Q: The target is a bacterial PIN domain-containing protein: MTLFVDTNVLLDVLAKREPFYSAAAQVWSLAERGEVKACVSAISFNNLYYIIRKAESKDKAREALRLVRDVFEPIAPDARITNQSIDSPLDDFEDAVQFHSAVRAKARYLISRDPGDFPQTGPPVLTPEEFLATWSSSESGRAK

The starting minibinder is: SRSERERRRELRRAQRRIYAELAYERQARVQEAAREGPSSEEALIAEFRRLRREFEAEVERRFAELQ

In silico complex, binder last:
């Protein structure tokens, strides 16, 4: 199963932002253990770098990027994703890049703290908590 | 003023408590829906959207009552 993970979910883990941290960290742990394949946009690295550098330091920012790289596969936008994102009706350009990257990656779910920010024309968009609820239910059935 | 800053900090603390309480209640309903709810994924995702809307409306109402 392939997940595409929104930048904000990554930041919730890296900055330990409550009340979002626990569920986001569990999704991260599933990806880290290889129970799911997790993808992110390559642009998420730029965003995380500048947020963490501003809040802490350049060294802390690069350390965080290494942690993300070790667990998540970056999806680089090409000309097609870029053009689709420019022409997108979404207010936030970065959300458009993430959405079209999730479609490119054939993600089963897009994981975001705010599913309402994304179109309903692609993969279903779930919060970390909603995804974990469906994952736990599926795991119980499989364990039998 | 100092009194205004104290009032503002108290408001923020109250908002965090309310948000956490409502988030906990919503999480329980999300788990129940996944376990016992609709038989199709489409129906389950629609239920998650409804729960999100109810949560957001309740947060807004409770925050407005603090002011």
């Amino acid at each position: 199963m392939t997940l595409f993970v929104d930048t904000n979910v990554l930041l919730d883990v890296l900055a330990k932002r409550e009340p979002f941290y626990s569920a986001a960290a569990q999704v991260w742990s599933l990806a880290e253990r290889g129970e799911v394949k997790a993808c992110v946009s390559a642009i998420s690295f730029n965003n995380l770098y500048y947020i963490i550098r501003k809040a802490e330091s350049k060294d802390k920012a690069r350390e965080a990027l290494r942690l993300v790289r070790d667990v998540f596969e970056p999806i680089a936008p090409d000309a097609r994703i870029t053009n689709q994102s420019i022409d997108s009706p979404l207010d936030d350009f970065e959300d458009a890049v993430q959405f079209h990257s999730a479609v490119r990656a054939k993600a089963r779910y897009l994981i975001s703290r705010d599913p309402g920010d994304f179109p309903q024309t692609g993969p279903p968009v779930l919060t970390p908590e909603e995804f974990l609820a469906t994952w736990s239910s599926s795991e119980s059935g499989r364990a039998k | 003023s100092r009194s205004e800053r104290e009032r503002r900090r108290e408001l923020r603390r109250a908002q965090r408590r309310i948000y956490a309480e409502l988030a906990y209640e919503r999480q329980a309903r999300v788990q129940e829906a996944a376990r016992e709810g609709p038989s199709s994924e489409e129906a389950l995702i629609a239920e998650f959207r409804r729960l999100r809307r109810e949560f957001e409306a309740e947060v807004e109402r409770r925050f407005a009552e603090l002011q």

A: Nothing here is measured in a lab; every structure is computed, and every effect is called from the predicted interface.

Q: Does I18V/F48L make the binder stickier to the target?

A: No, it is predicted to be far less sticky, so the starting design stays the template. Binder I18 has no steady contact, while F48, on the second helix, rests against target L126 and E130. Both side chains shrink and no reliable pose emerges, but neither edit can be singled out.

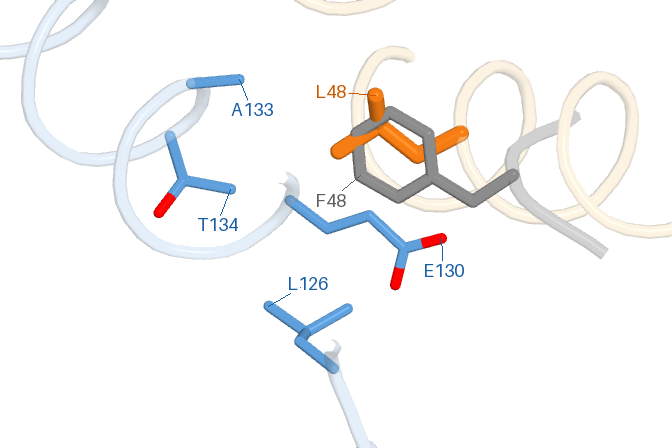
F48L near target L126, E130, A133 and T134, with the old side chain gray, the new one orange and target residues blue. Dashes in these pictures mark polar contacts in a single prediction; a bond that most other predictions lack is treated as absent in the text.

Q: Does A34L/I45A do anything to binding?

A: Yes, it greatly weakens predicted binding. Binder A34, on the first helix, meets target A133 and makes a backbone hydrogen bond to S137, while binder I45 covers target P124. Leucine may crowd the former site, or alanine underfill the latter; the placement becomes uncertain.

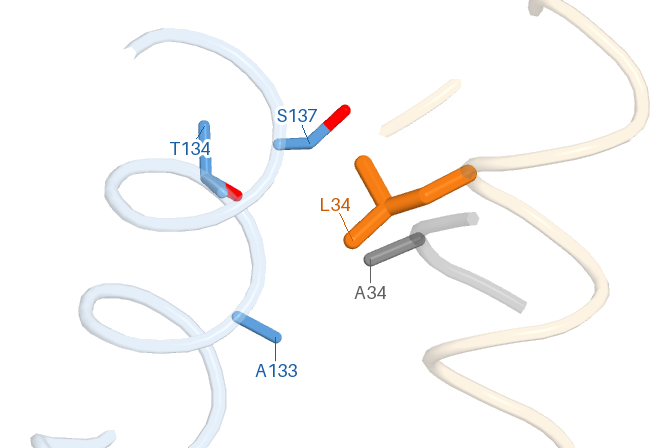
A34L near target A133, T134 and S137.

Q: What does F48L/R52Y do to affinity?

A: It sharply reduces predicted affinity, leaving no dependable pose. Binder R52 lies against target P115 and forms a salt bridge with E130. Neutral tyrosine cannot keep that bridge, though the smaller side chain at binder position 48 may also matter.

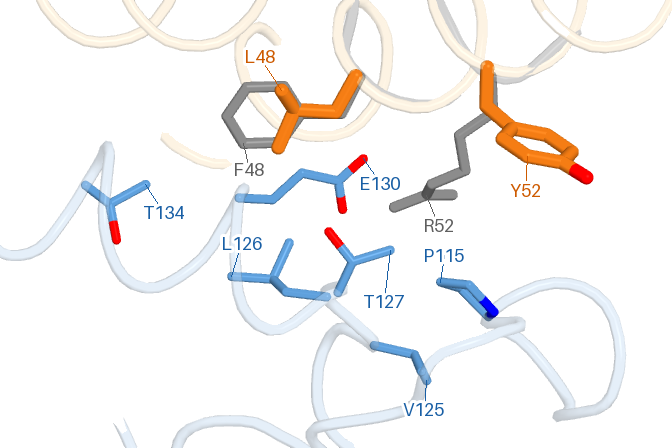
F48L/R52Y laid onto the template's pose, near target P115, L126 and E130.

Q: Is complex formation favored or disfavored by Y19H/L44K?

A: Strongly disfavored in the prediction, with no clear docking. Binder Y19 leans on target P19 and F20, and binder L44 grazes target T134. Histidine offers less nonpolar surface and lysine adds charge, so either could be responsible.

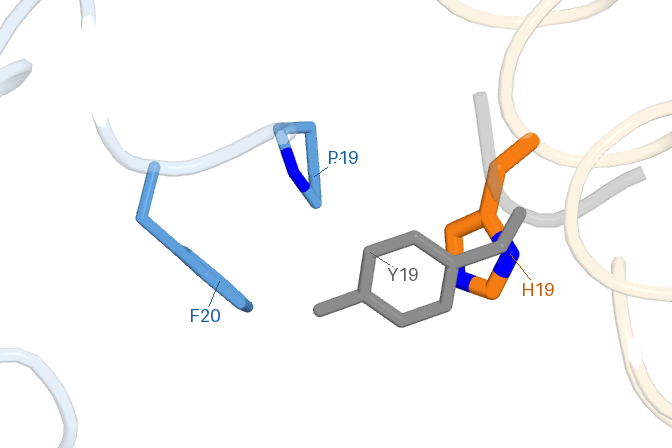
Y19H laid onto the template's pose, near target P19 and F20.

Q: Is the A34G version a better binder than the template?

A: Yes, it is predicted to be better, and becomes the template. Glycine only brushes target A133, and the bond to S137 goes, as does binder R26's salt bridge with target E130. However, binder Y24 now meets target P19 and hydrogen-bonds to E18, while binder Q27 bonds to that proline's backbone. Removing the methyl group may let the first helix settle differently.

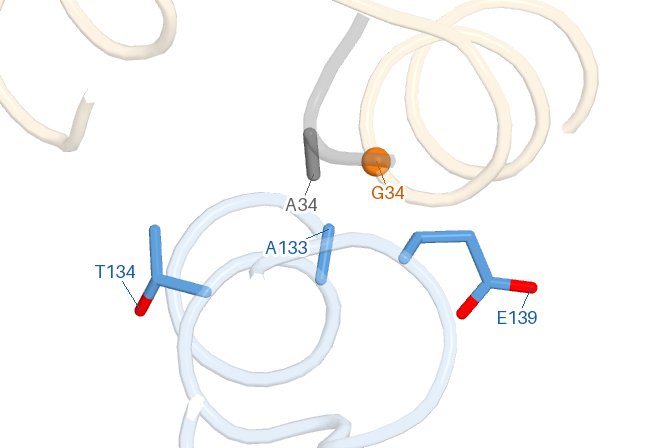
A34G near target A133, T134 and E139.

Q: Does G34H make it stickier?

A: No, far less sticky by prediction, and the pose is unresolved. A bulky ring replaces the glycine beside target A133, which suggests there is little room here.

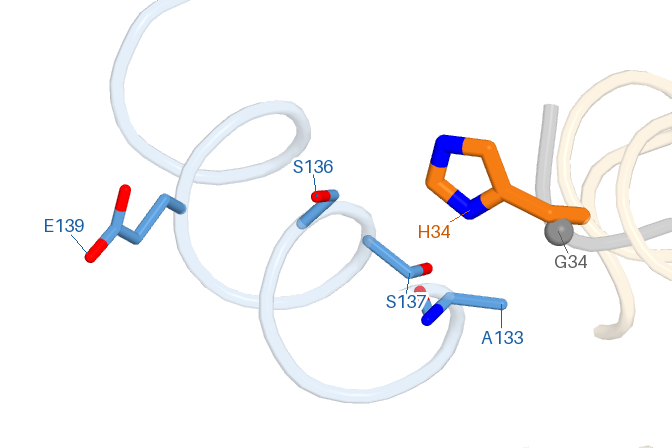
G34H near target A133, S136 and S137.

Q: Does R35Y affect binding at all?

A: Yes, modelled binding is much weaker, with no trustworthy placement. Binder R35 has no steady target contact, so the contacts don't explain this.

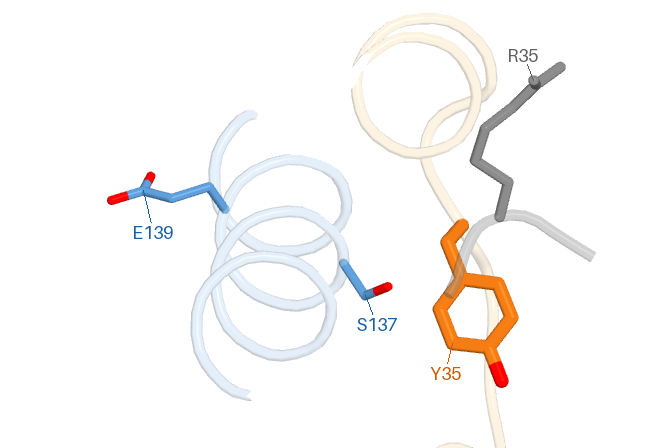
R35Y near target S137 and E139.

Q: What does S1G/G34A do to affinity?

A: It reduces expected affinity greatly. Binder position 1 stays clear of the target. Alanine regains contact with target A133 and the pose shifts: binder R26 bridges to target E130 again, but binder Y19 loses target F20, and binder Y24 loses target E18 and P19. That fits a preference for glycine at 34, although S1G may contribute.

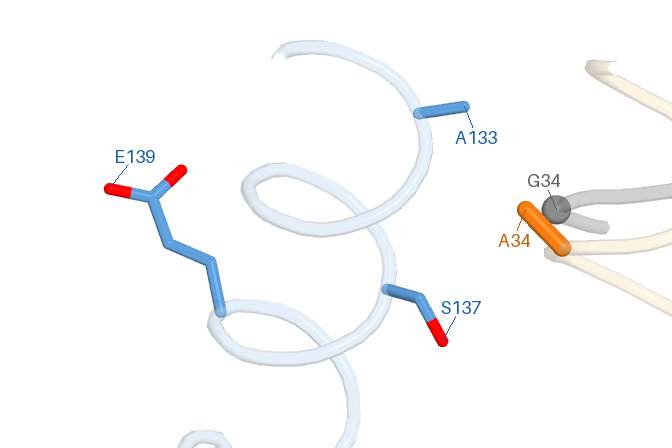
G34A near target A133, S137 and E139.

Q: Is the complex favored by Q27W/L44T?

A: No, it is predicted to be heavily disfavored. In the template, binder Q27 hydrogen-bonds to target E129 and the P19 backbone, and binder L44 sits against target T134. Tryptophan may be too large, or threonine too short and polar; no convincing pose remains to tell which.

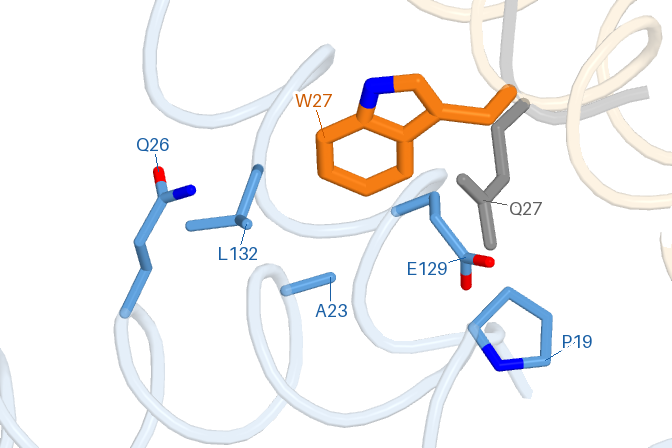
Q27W near target P19, E129 and L132.

Q: Is the Y19E/Q27H version a better binder?

A: No, it is computed to be much poorer, and its position is uncertain. Glutamate puts a charge where the binder's Y19 ring meets target F20, while histidine changes the group facing target P19 and E129. Their effects can't be separated.

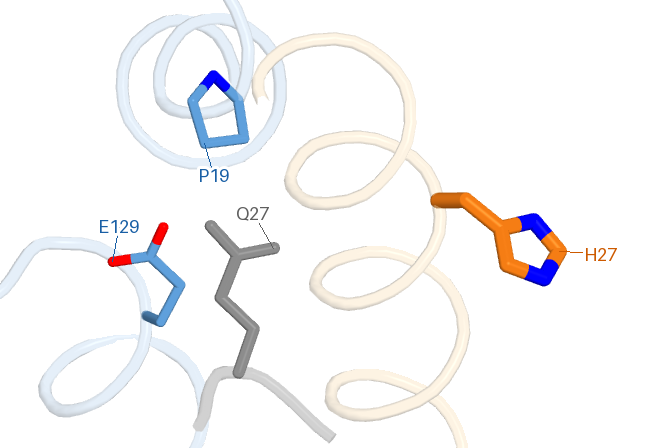
Q27H laid onto the template's pose, near target P19 and E129.

Q: Does L44Q make it stickier?

A: No, predicted stickiness falls steeply, with no settled pose. Glutamine is near leucine in size but polar, so the contact with target T134 probably needs a nonpolar side chain. That also fits the earlier lysine and threonine variants.

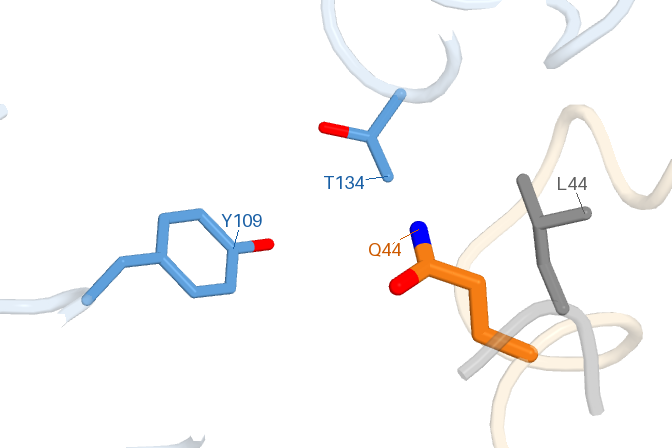
L44Q laid onto the template's pose, near target Y109 and T134.

Q: Does Y19L/V30I do anything to binding?

A: Yes, it weakens modelled binding greatly. Binder L19 loses the tyrosine's contact with target F20, and binder I30 keeps target E130 but loses E129. The binder's R26 salt bridge and position 34 backbone bond return, while its Y24 and Q27 lose their hold around target P19. That patch seems to matter more, whichever edit disturbs it.

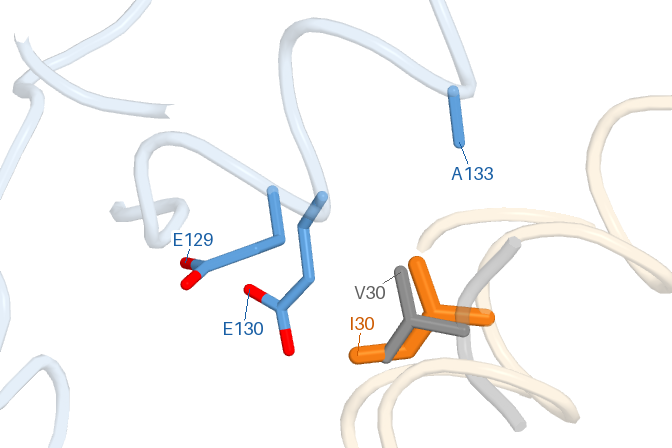
V30I near target E129, E130 and A133.

Q: What does A23Y/R26W do to affinity?

A: It raises predicted affinity greatly, giving a new template. Both original residues, on the first helix, only skim the target. Binder Y23 now lies against target P19, F20 and E129, hydrogen-bonding to E129 and the P19 backbone. Binder W26 spreads over target T127, E129 and E130. Binder Y24, Q27 and R52 lose hydrogen bonds, but the rings probably more than compensate by filling empty space. The credit belongs to the pair.

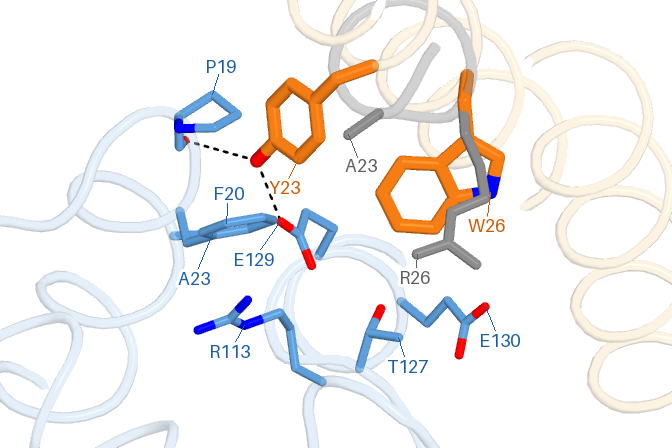
A23Y/R26W near target P19, F20, T127, E129 and E130.

Q: Is complex formation favored or disfavored by R12E?

A: Neither; the prediction is about the same, and the template stays. Binder position 12 makes no steady target contact with either charge.

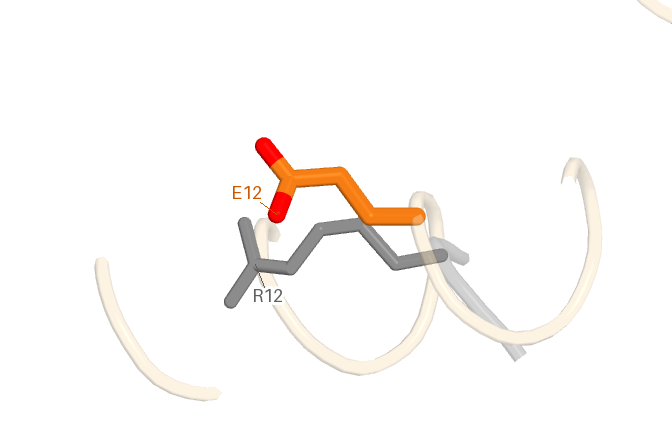
R12E, with no target residue close enough to be drawn.

Q: Is the L44V/R52Y version a better binder?

A: No, it is predicted to be poorer. Valine grazes target T134, as leucine does in this template. Binder Y52 keeps target P115 and bonds to the R113 backbone, but gives up the E130 salt bridge. Binder R49 takes over that bridge, perhaps softening the loss, while binder Y23 loses its bond to target P19. Either edit could be the cause.

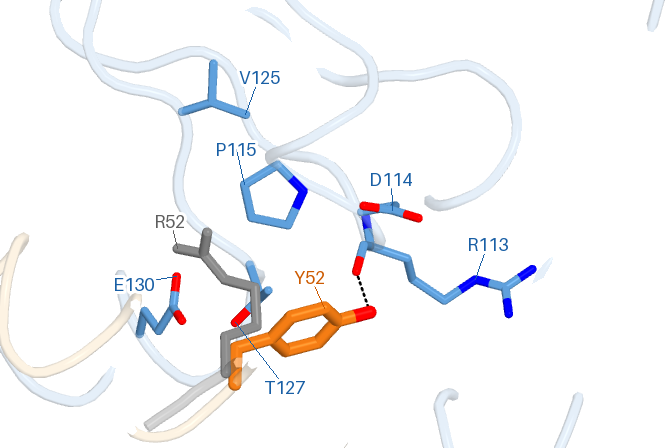
R52Y near target R113, P115 and E130.

Q: Does Q27L/F48L make it stickier?

A: Yes, it is predicted to be stickier, and this becomes the template. Binder Q27 has already lost its hydrogen bonds, so leucine may better suit the remaining contact with target E129, whose stalk is nonpolar. Binder L48 keeps target E130 and A133 but releases L126. Binder L44 settles against target T134, and binder V30 loses target E130. F48L also appears in earlier losing pairs, so its effect may depend on context.

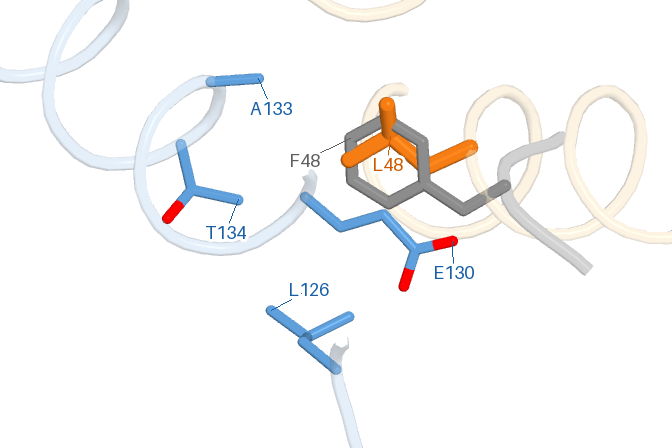
F48L near target L126, E130, A133 and T134.

Q: Does E41R change binding at all?

A: Not really; it is computed to be neutral and isn't kept. Binder E41's salt bridge with target R108 gives way to neighboring like charges. Arginine, however, keeps a hydrogen bond to target Y109 and adds one to S138, which may compensate. Binder I45 moves from target P124 to Y109.

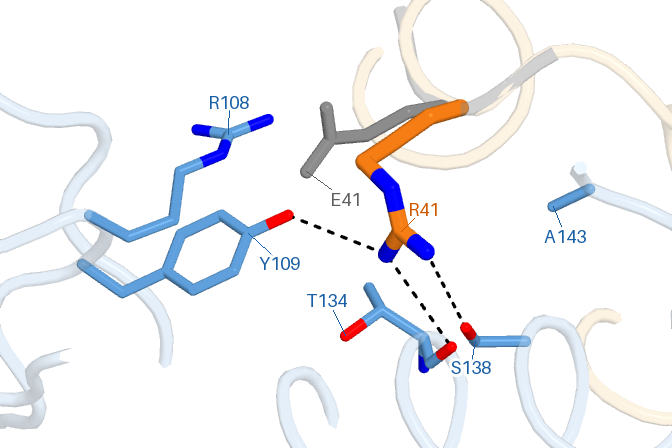
E41R near target R108, Y109 and S138.

Q: What does Y24H do to affinity?

A: It leaves predicted affinity about where it is, and the template stays. Histidine loses the tyrosine's contact with target P19, but binder Y19 picks up that proline, possibly covering the loss.

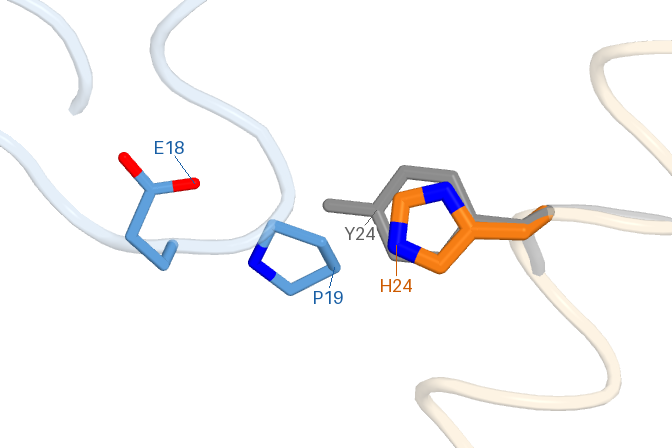
Y24H near target E18 and P19.

Q: Which design is best overall?

A: The one carrying A23Y/R26W/Q27L/A34G/F48L, predicted to bind far better than the start, with a confidently modelled interface: SRSERERRRELRRAQRRIYAELYYEWLARVQEAGREGPSSEEALIAELRRLRREFEAEVERRFAELQ

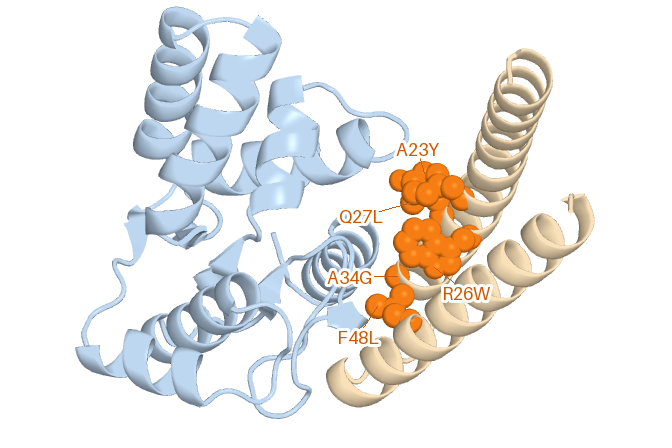
The final complex, with the target pale blue, the binder pale orange and side chains that differ from the start as orange spheres.

Q: What does this target want from a binder?

A: On the binder's first helix, the predictions favor tyrosine at 23 together with tryptophan at 26, covering target P19, F20, T127, E129 and E130. They also favor nonpolar L27 and V30 against target E129, and glycine at 34. Binder Y19 against target F20 looks worth keeping, though it is only ever replaced alongside other edits.

On the second helix, they favor nonpolar L44, I45 and L48 against target T134, P124 and the E130/A133 patch, respectively, with binder R52 bridging to target E130. Binder positions 12, 24 and 41 tolerate the replacements tried.

The predictions argue against bulk at binder position 34, polar side chains at 44 and, for unexplained reasons, tyrosine at 35. Large rings appear to help where they fill a gap, as at 23 and 26, rather than everywhere along the interface.